# Nanobody substitutions against an HI0074 family protein

The target is a bacterial HI0074 family nucleotidyltransferase substrate binding protein.

Target sequence: MTNTENIRWKQRFQNFEKALTVFKDRCSDVKVHPKGSKYYDAFQMALVQAFEILIELSWKVLKDYLENEGYTEVQTGKRAFRQAFQDGMIENGEVWLKALEIRNHTSHIYDVSILEDLNVFVIESFLPEVKKLHNTLQAEL

Starting nanobody, numbered sequentially along the chain: QLQLVESGGGLVQAGGSMRLSCAASRNVRYIIMGWHRQAPGKQRELVAKIDRRGTDYADSVKGRFTISRDNTKNTVYLQMNSLKVEDTAVYYCAARFPSSEELYWGQGTQVTVSS

Modelled complex:
Amino acid sequence: MTNTENIRWKQRFQNFEKALTVFKDRCSDVKVHPKGSKYYDAFQMALVQAFEILIELSWKVLKDYLENEGYTEVQTGKRAFRQAFQDGMIENGEVWLKALEIRNHTSHIYDVSILEDLNVFVIESFLPEVKKLHNTLQAEL
Amino acid sequence: QLQLVESGGGLVQAGGSMRLSCAASRNVRYIIMGWHRQAPGKQRELVAKIDRRGTDYADSVKGRFTISRDNTKNTVYLQMNSLKVEDTAVYYCAARFPSSEELYWGQGTQVTVSS
Repeated sequence: MTNTENIRWKQRFQNFEKALTVFKDRCSDVKVHPKGSKYYDAFQMALVQAFEILIELSWKVLKDYLENEGYTEVQTGKRAFRQAFQDGMIENGEVWLKALEIRNHTSHIYDVSILEDLNVFVIESFLPEVKKLHNTLQAEL
Repeated sequence: QLQLVESGGGLVQAGGSMRLSCAASRNVRYIIMGWHRQAPGKQRELVAKIDRRGTDYADSVKGRFTISRDNTKNTVYLQMNSLKVEDTAVYYCAARFPSSEELYWGQGTQVTVSS
């Protein structure tokens, strides 16, 4: 049995897992209800929100984990992912940096072409990487 | 995105010892590293694996081979003792990130054990 109640990153990891589940559902929703379908705009907005929540929890759980391992220079998403990349904990830092950049600009993504590019990135690039982060942190419980 | 370079192979008499090295292009602290080997006409097989939790060995080499790593040099070693003719193979360093199932491979180094 884990002692997640006593360790901050393990407590945040539970919220990360919930957000990942929601995010996976929203990716499926957008695939099943493509552009032009009746509910597409609603599912698209829900996917953006799920992505925003998940990227925030992703870097924060990683930060909490790294701080628990003794790192001190990991107070931003960029720094946390850079450290994890340097140590071989994550394979692809570029996807994470792009995800953080997109998240900083999501309030400005009303252009149809930008939303389509977002869907492709989120489903084809970000989803595989966040599943990998989940597996990595789960192994550290 | 990860490069692996093996060294240390060659010819050795049965009963002898040899150490293989595998230098990684990135820090190996969280990377899962291993040695595989492929004898002529056989499939590649796992010989030894090391990760943050410990080591694991094929039954055929337990007690004779030791895998270790030096994170300051980004290097993994395979110490092979009491070598047998059946240990003759090309030895490959393999690695994967904990977030991935895909293996990265070195180019291999020949180990030949003569009787």

Every structure and binding outcome here is a computed prediction, not a measurement.

## Ser99Lys

Ser99Lys, in the nanobody's CDR3 loop, gives far lower predicted affinity than the starting design. Serine rests against target Lys132, while the lysine variant cannot be placed reliably on the target. A long, positive side chain probably suffers both crowding and repulsion beside another lysine. The starting design remains the current lead.

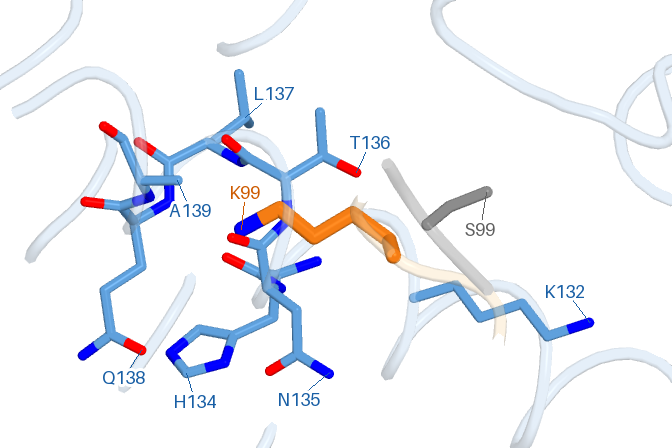
Ser99Lys is laid onto the earlier pose, with the old side chain gray, the new one orange, and target residues including Lys132 and Thr136 blue. In every panel, a dashed line is a polar contact in that particular model; the text follows the consensus of the predictions, so the two can differ.

## Pro98Ser

One position earlier in CDR3, Pro98Ser leaves predicted affinity about the same. Proline sits against target Thr136, which serine only grazes. Neither that contact nor proline's rigid ring seems essential, and the current lead is unchanged.

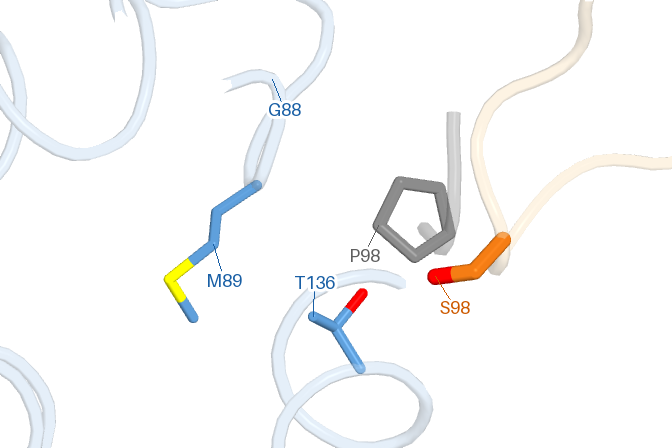
Pro98Ser is shown with target Gly88, Met89 and Thr136.

## Tyr30Phe

With Tyr30Phe in CDR1, predicted affinity is lower. The tyrosine nestles against target Tyr65, Asp87 and Met89, hydrogen-bonds to Tyr65, and shares a backbone hydrogen bond with Asp87. Phenylalanine lacks only the hydroxyl, which suggests that this group matters, although the variant's binding position is too uncertain to show how.

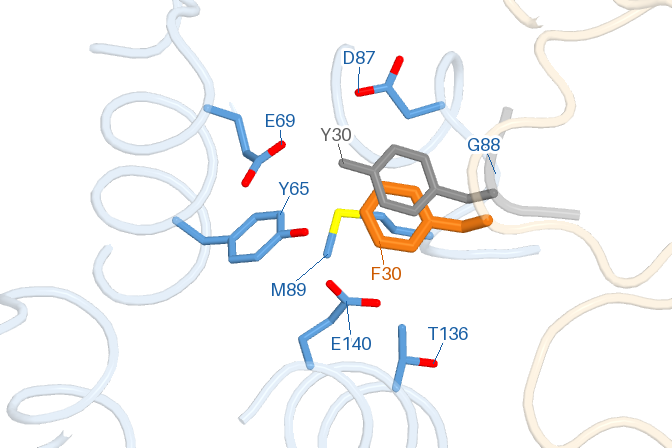
Tyr30Phe appears among target Tyr65, Asp87 and Met89.

## Tyr30His and Ser100Gln

Pairing Tyr30His in CDR1 with Ser100Gln in CDR3 makes predicted affinity far lower, and no dependable complex emerges. Histidine's smaller, more polar ring may cover target Tyr65 and Met89 poorly. Nanobody Ser100 only brushes target Glu91, but its replacement could share the blame.

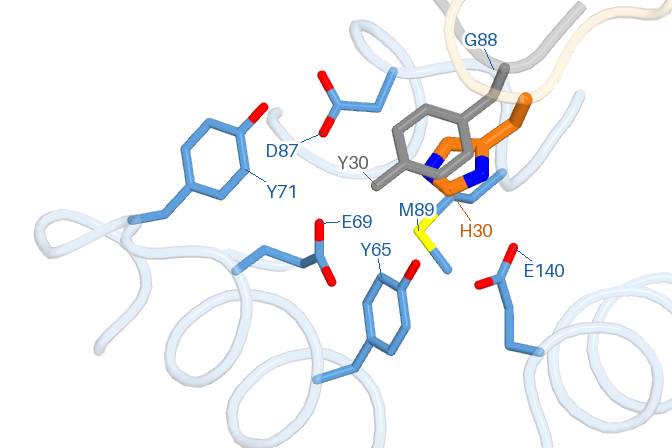
Tyr30His is shown near target Tyr65, Asp87 and Met89.

## Phe97Tyr

Phe97Tyr in CDR3 gives higher predicted affinity, and this design becomes the current lead. Both rings lie against target Gly88, Ile90 and Glu91, where glycine's lack of a side chain leaves room for a flat aromatic group. Meanwhile, nanobody Arg26 loses its hydrogen bonds to the backbone of target Ile90 and Glu91. These contacts do not explain the gain.

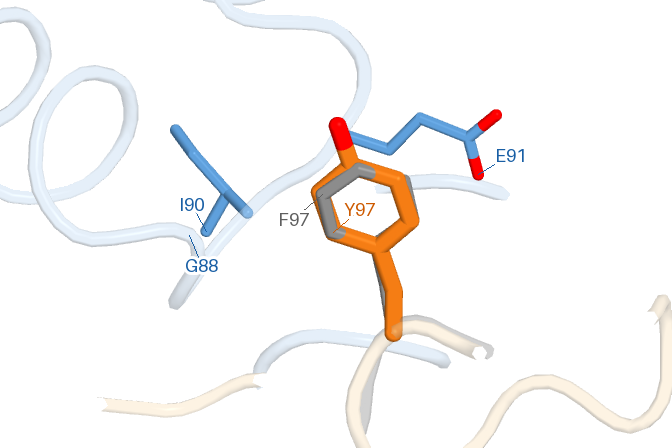
Phe97Tyr appears beside target Gly88, Ile90 and Glu91.

## Tyr30Val

Predicted affinity is far lower with Tyr30Val in CDR1. In the current lead, the tyrosine still lies against target Tyr65, Asp87 and Met89 and keeps its backbone bond to Asp87, though it has no hydrogen bond to Tyr65. The valine variant has no credible placement, perhaps because a short, branched side chain cannot span this patch.

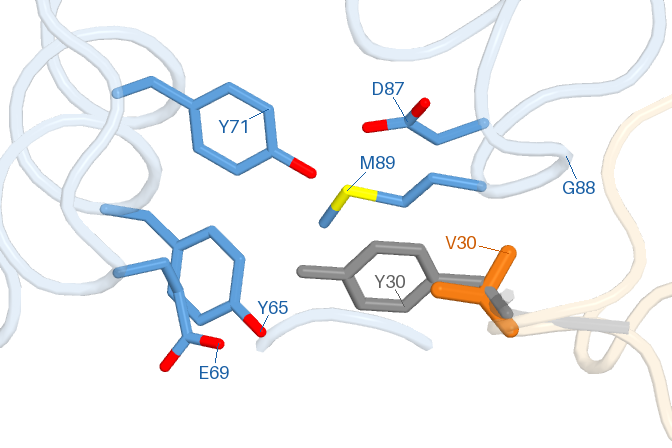
Tyr30Val is overlaid on the earlier pose near target Tyr65, Asp87 and Met89.

## Tyr30His and Arg53Asp

The design combining Tyr30His with Arg53Asp in CDR2 has far lower predicted affinity, and its interface is unresolved. In the current lead, nanobody Arg53 hydrogen-bonds to the backbone of target Ala139. Aspartate cannot donate that bond and would bring negative charge near target Glu140. This may compound the loss of the tyrosine's packing, but the effects cannot be separated.

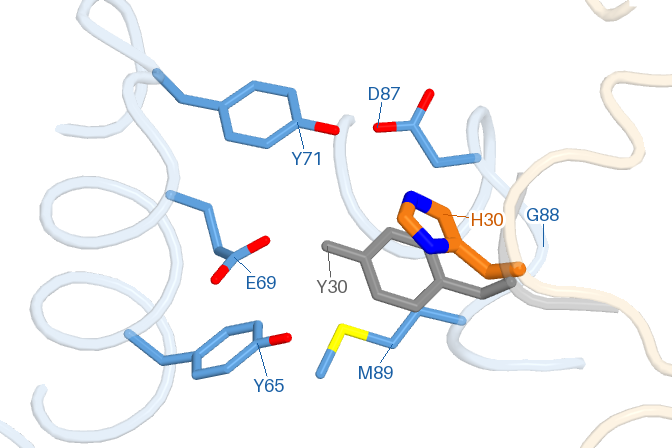
Tyr30His is superimposed on the earlier pose with target Tyr65, Asp87 and Met89.

## Asn27Tyr and Ser99Asn

Together, Asn27Tyr in CDR1 and Ser99Asn in CDR3 lower predicted affinity sharply. In the current lead, nanobody Asn27 leans on target Asp87, while nanobody Ser99 hydrogen-bonds to the backbone and side chain of target Thr136. Both replacements are larger, so crowding is plausible, but there is no trustworthy model of the complex to confirm it.

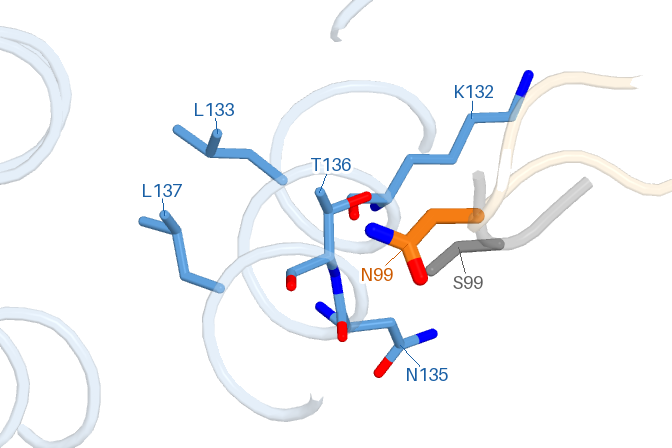
Ser99Asn is laid onto the earlier pose beside target Lys132, Asn135 and Thr136.

## Tyr30Trp and Tyr97Lys

Tyr30Trp with Tyr97Lys yields far lower predicted affinity and leaves the binding geometry uncertain. Tryptophan may be too bulky for the CDR1 tyrosine's place against target Tyr65 and Met89. In CDR3, lysine offers no flat face to lay over target Gly88 and Ile90. Either change could account for the drop.

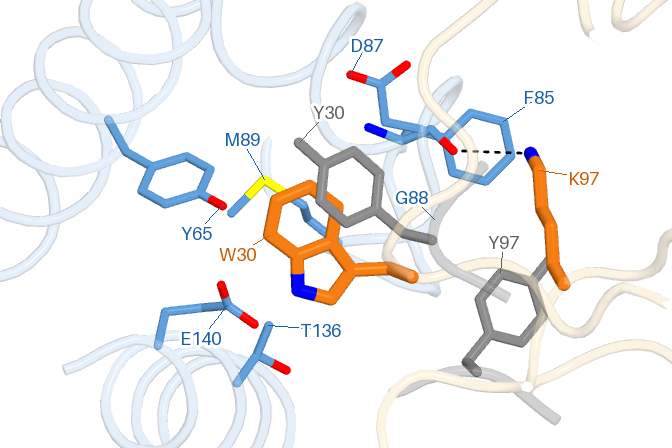
Tyr30Trp and Tyr97Lys are shown with target Tyr65, Asp87, Gly88 and Met89.

## Asn27Met and Arg53Lys

Predicted affinity is lower when Asn27Met in CDR1 accompanies Arg53Lys in CDR2. Where asparagine fits against target Asp87, methionine only skims Gln86 and Asp87. Lysine preserves both arginine's charge and its hydrogen bond to the backbone of target Ala139. The looser CDR1 contact is a possible cause, though neither substitution is tested alone.

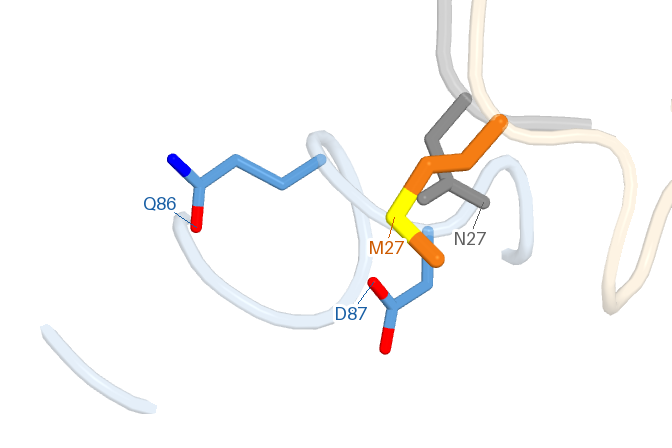
Asn27Met appears next to target Gln86 and Asp87.

## Asn27Lys and Tyr30Asn

The CDR1 pair Asn27Lys and Tyr30Asn sends predicted affinity far lower. Both original residues contact target Asp87, and the variant finds no convincing position. Lysine might seem suited to an acidic neighbor, but any attraction may be outweighed by losing the aromatic ring against target Tyr65 and Met89.

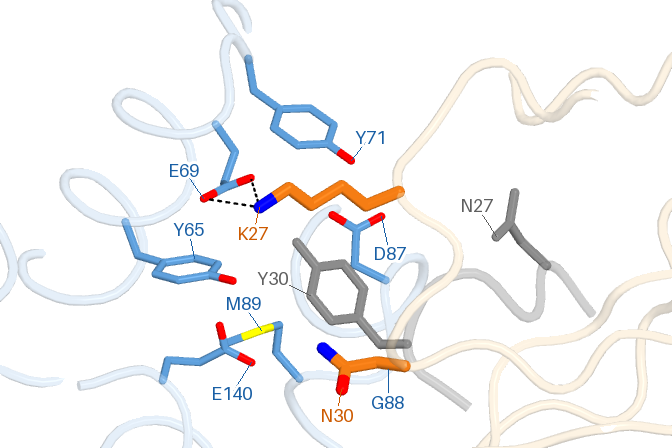
Tyr30Asn and Asn27Lys are drawn with target Tyr65, Asp87 and Met89.

## Tyr97Trp and Pro98Gly

Combining Tyr97Trp and Pro98Gly in CDR3 results in far lower predicted affinity. The original pair covers target Gly88, Ile90, Glu91 and Thr136, while the new contacts cannot be assigned with confidence. The larger ring may fit poorly, and exchanging rigid proline for flexible glycine may loosen the loop.

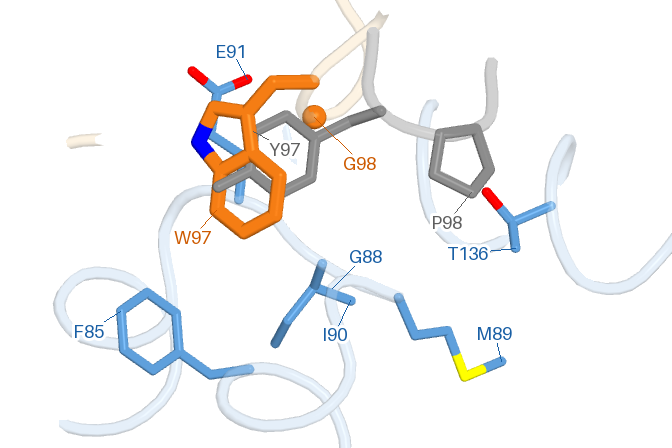
Tyr97Trp and Pro98Gly are overlaid on the earlier pose near target Gly88, Ile90, Glu91 and Thr136.

## Pro98Leu

Predicted affinity is essentially unchanged by Pro98Leu in CDR3. Leucine takes over proline's contact with target Thr136, one nonpolar side chain standing in for another. Elsewhere, nanobody Tyr30 gains a hydrogen bond to target Glu69, and nanobody Arg29 loses its bond to target Tyr71. The current lead still carries only Phe97Tyr.

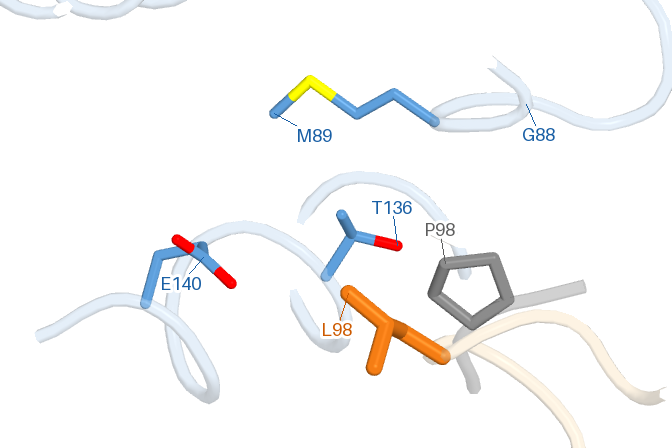
Pro98Leu is shown with target Gly88, Met89, Thr136 and Glu140.

## Pro98Leu and Ser99Gly

When Pro98Leu is joined by Ser99Gly, predicted affinity is higher, and both substitutions enter the current lead. Leucine now reaches target Ala139 as well as Thr136. Serine's hydrogen bonds to target Thr136 give way to bonds from glycine's backbone to target Asn135 and Thr136. Nanobody Ser100 also settles against target Lys132, while nanobody Arg29 again loses its bond to target Tyr71.

Because leucine alone makes little difference, the gain appears to need glycine, either by itself or in partnership with leucine. Removing the side chain may let the loop fit more closely along the target helix.

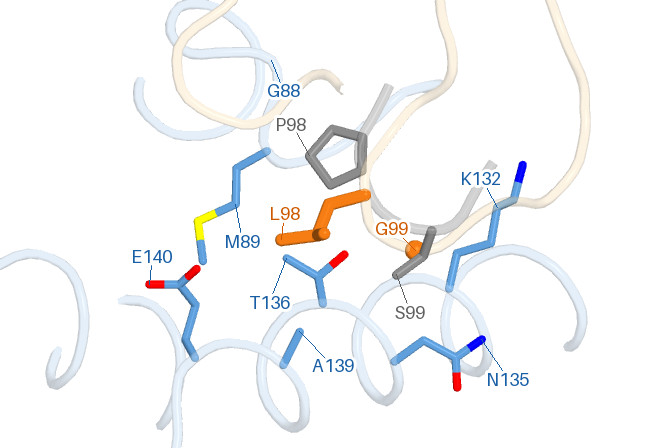
Ser99Gly and Pro98Leu appear alongside target Lys132, Asn135, Thr136 and Ala139.

## Arg29Tyr and Tyr97Phe

Arg29Tyr in CDR1 and Tyr97Phe in CDR3 produce higher predicted affinity, making this design the current lead. Arginine's salt bridge to target Glu69 disappears, and the incoming tyrosine makes only glancing contact with target Asp87. Phenylalanine keeps the ring against target Gly88, Ile90 and Glu91. Nanobody Arg26 regains its hydrogen bonds to the backbone of target Ile90 and Glu91, while nanobody Ser100 eases away from target Lys132.

The restored bonds might help, but tyrosine outranked phenylalanine earlier despite losing them. The contacts leave the gain unexplained, and neither substitution can take sole credit.

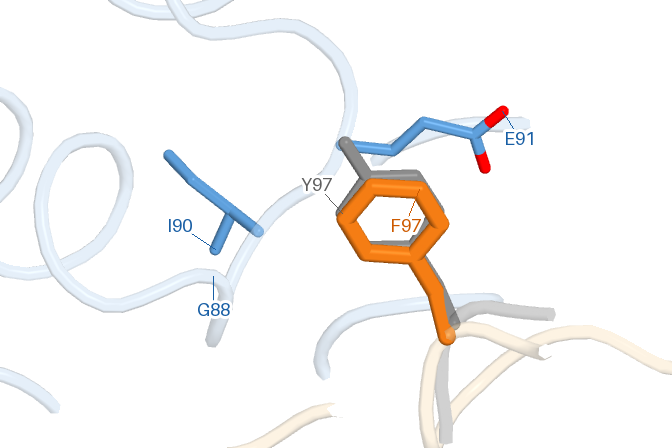
Tyr97Phe is drawn against target Gly88, Ile90 and Glu91.

## Ser100Lys

With Ser100Lys in CDR3, predicted affinity is far lower, so the current lead keeps its serine. That small residue only brushes target Glu91 and Lys132. Lysine forms a salt bridge with the former but brings its positive charge close to the latter.

Nanobody Gly99 loses its backbone bonds to target Asn135 and Thr136, and target Tyr65 now hydrogen-bonds to nanobody Arg52 instead of Tyr30. Repulsion and a disturbed loop probably cost more than the salt bridge returns.

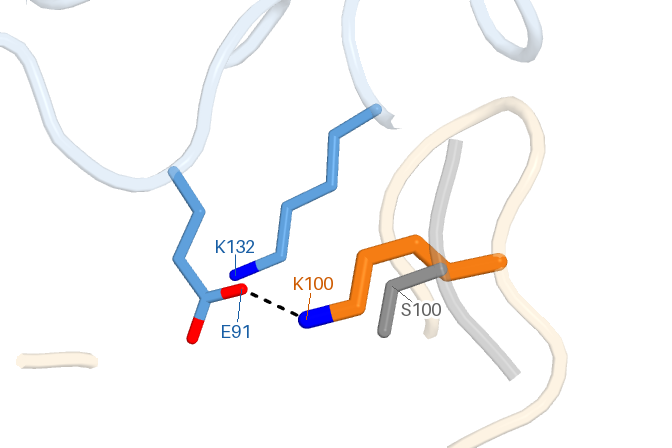
Ser100Lys is shown with target Glu91 and Lys132.

## The resulting design and what the target wants

The best design overall carries Arg29Tyr, Pro98Leu and Ser99Gly, with position 97 back at phenylalanine. Its predicted affinity is far higher than the starting design's, and its interface is modeled with moderate confidence.

Final nanobody: QLQLVESGGGLVQAGGSMRLSCAASRNVYYIIMGWHRQAPGKQRELVAKIDRRGTDYADSVKGRFTISRDNTKNTVYLQMNSLKVEDTAVYYCAARFLGSEELYWGQGTQVTVSS

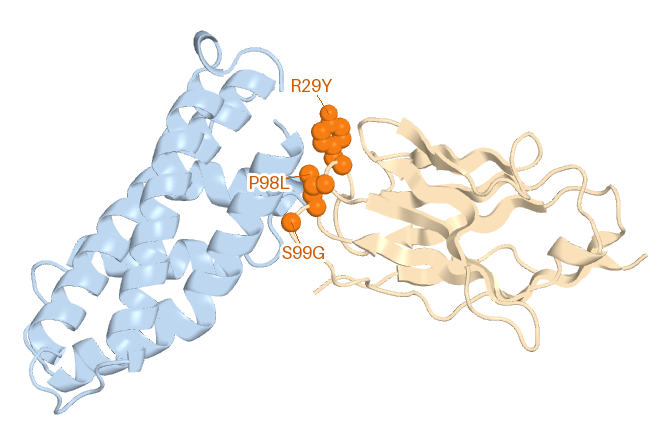
The whole final complex shows the target in pale blue and the nanobody in pale orange, with the substitutions Arg29Tyr, Pro98Leu and Ser99Gly marked as orange spheres.

The predictions favor aromatic rings on and around the target loop from Gly88 to Glu91. At nanobody position 30, that means tyrosine: every design replacing it has lower predicted affinity, even with phenylalanine. Position 97 accepts phenylalanine or tyrosine, while lysine and tryptophan fare poorly in the paired substitutions tried.

Along the target helix from Lys132 to Glu140, the favored nanobody combination is Leu98 with Gly99, whose backbone supplies the hydrogen bonds. Position 98 also tolerates proline or serine when Ser99 follows it.

Polar contacts complete the modeled interface. Nanobody Arg26 hydrogen-bonds to the target backbone at Phe85, Ile90 and Glu91, and nanobody Tyr104 to target Glu91. Nanobody Arg52 forms salt bridges with target Glu69 and Glu140, and nanobody Arg53 also pairs with that Glu140. Nanobody Asn27 and Ile31 rest on target Asp87 and Gly88, respectively. None of these nanobody residues is varied alone, so their individual importance is uncertain.

The predictions argue against larger side chains at nanobody position 99, and against lysine at 99 or 100, near target Lys132. They also caution against judging a design by its salt bridges, since predicted affinity here can rise when one is lost and fall when one is gained.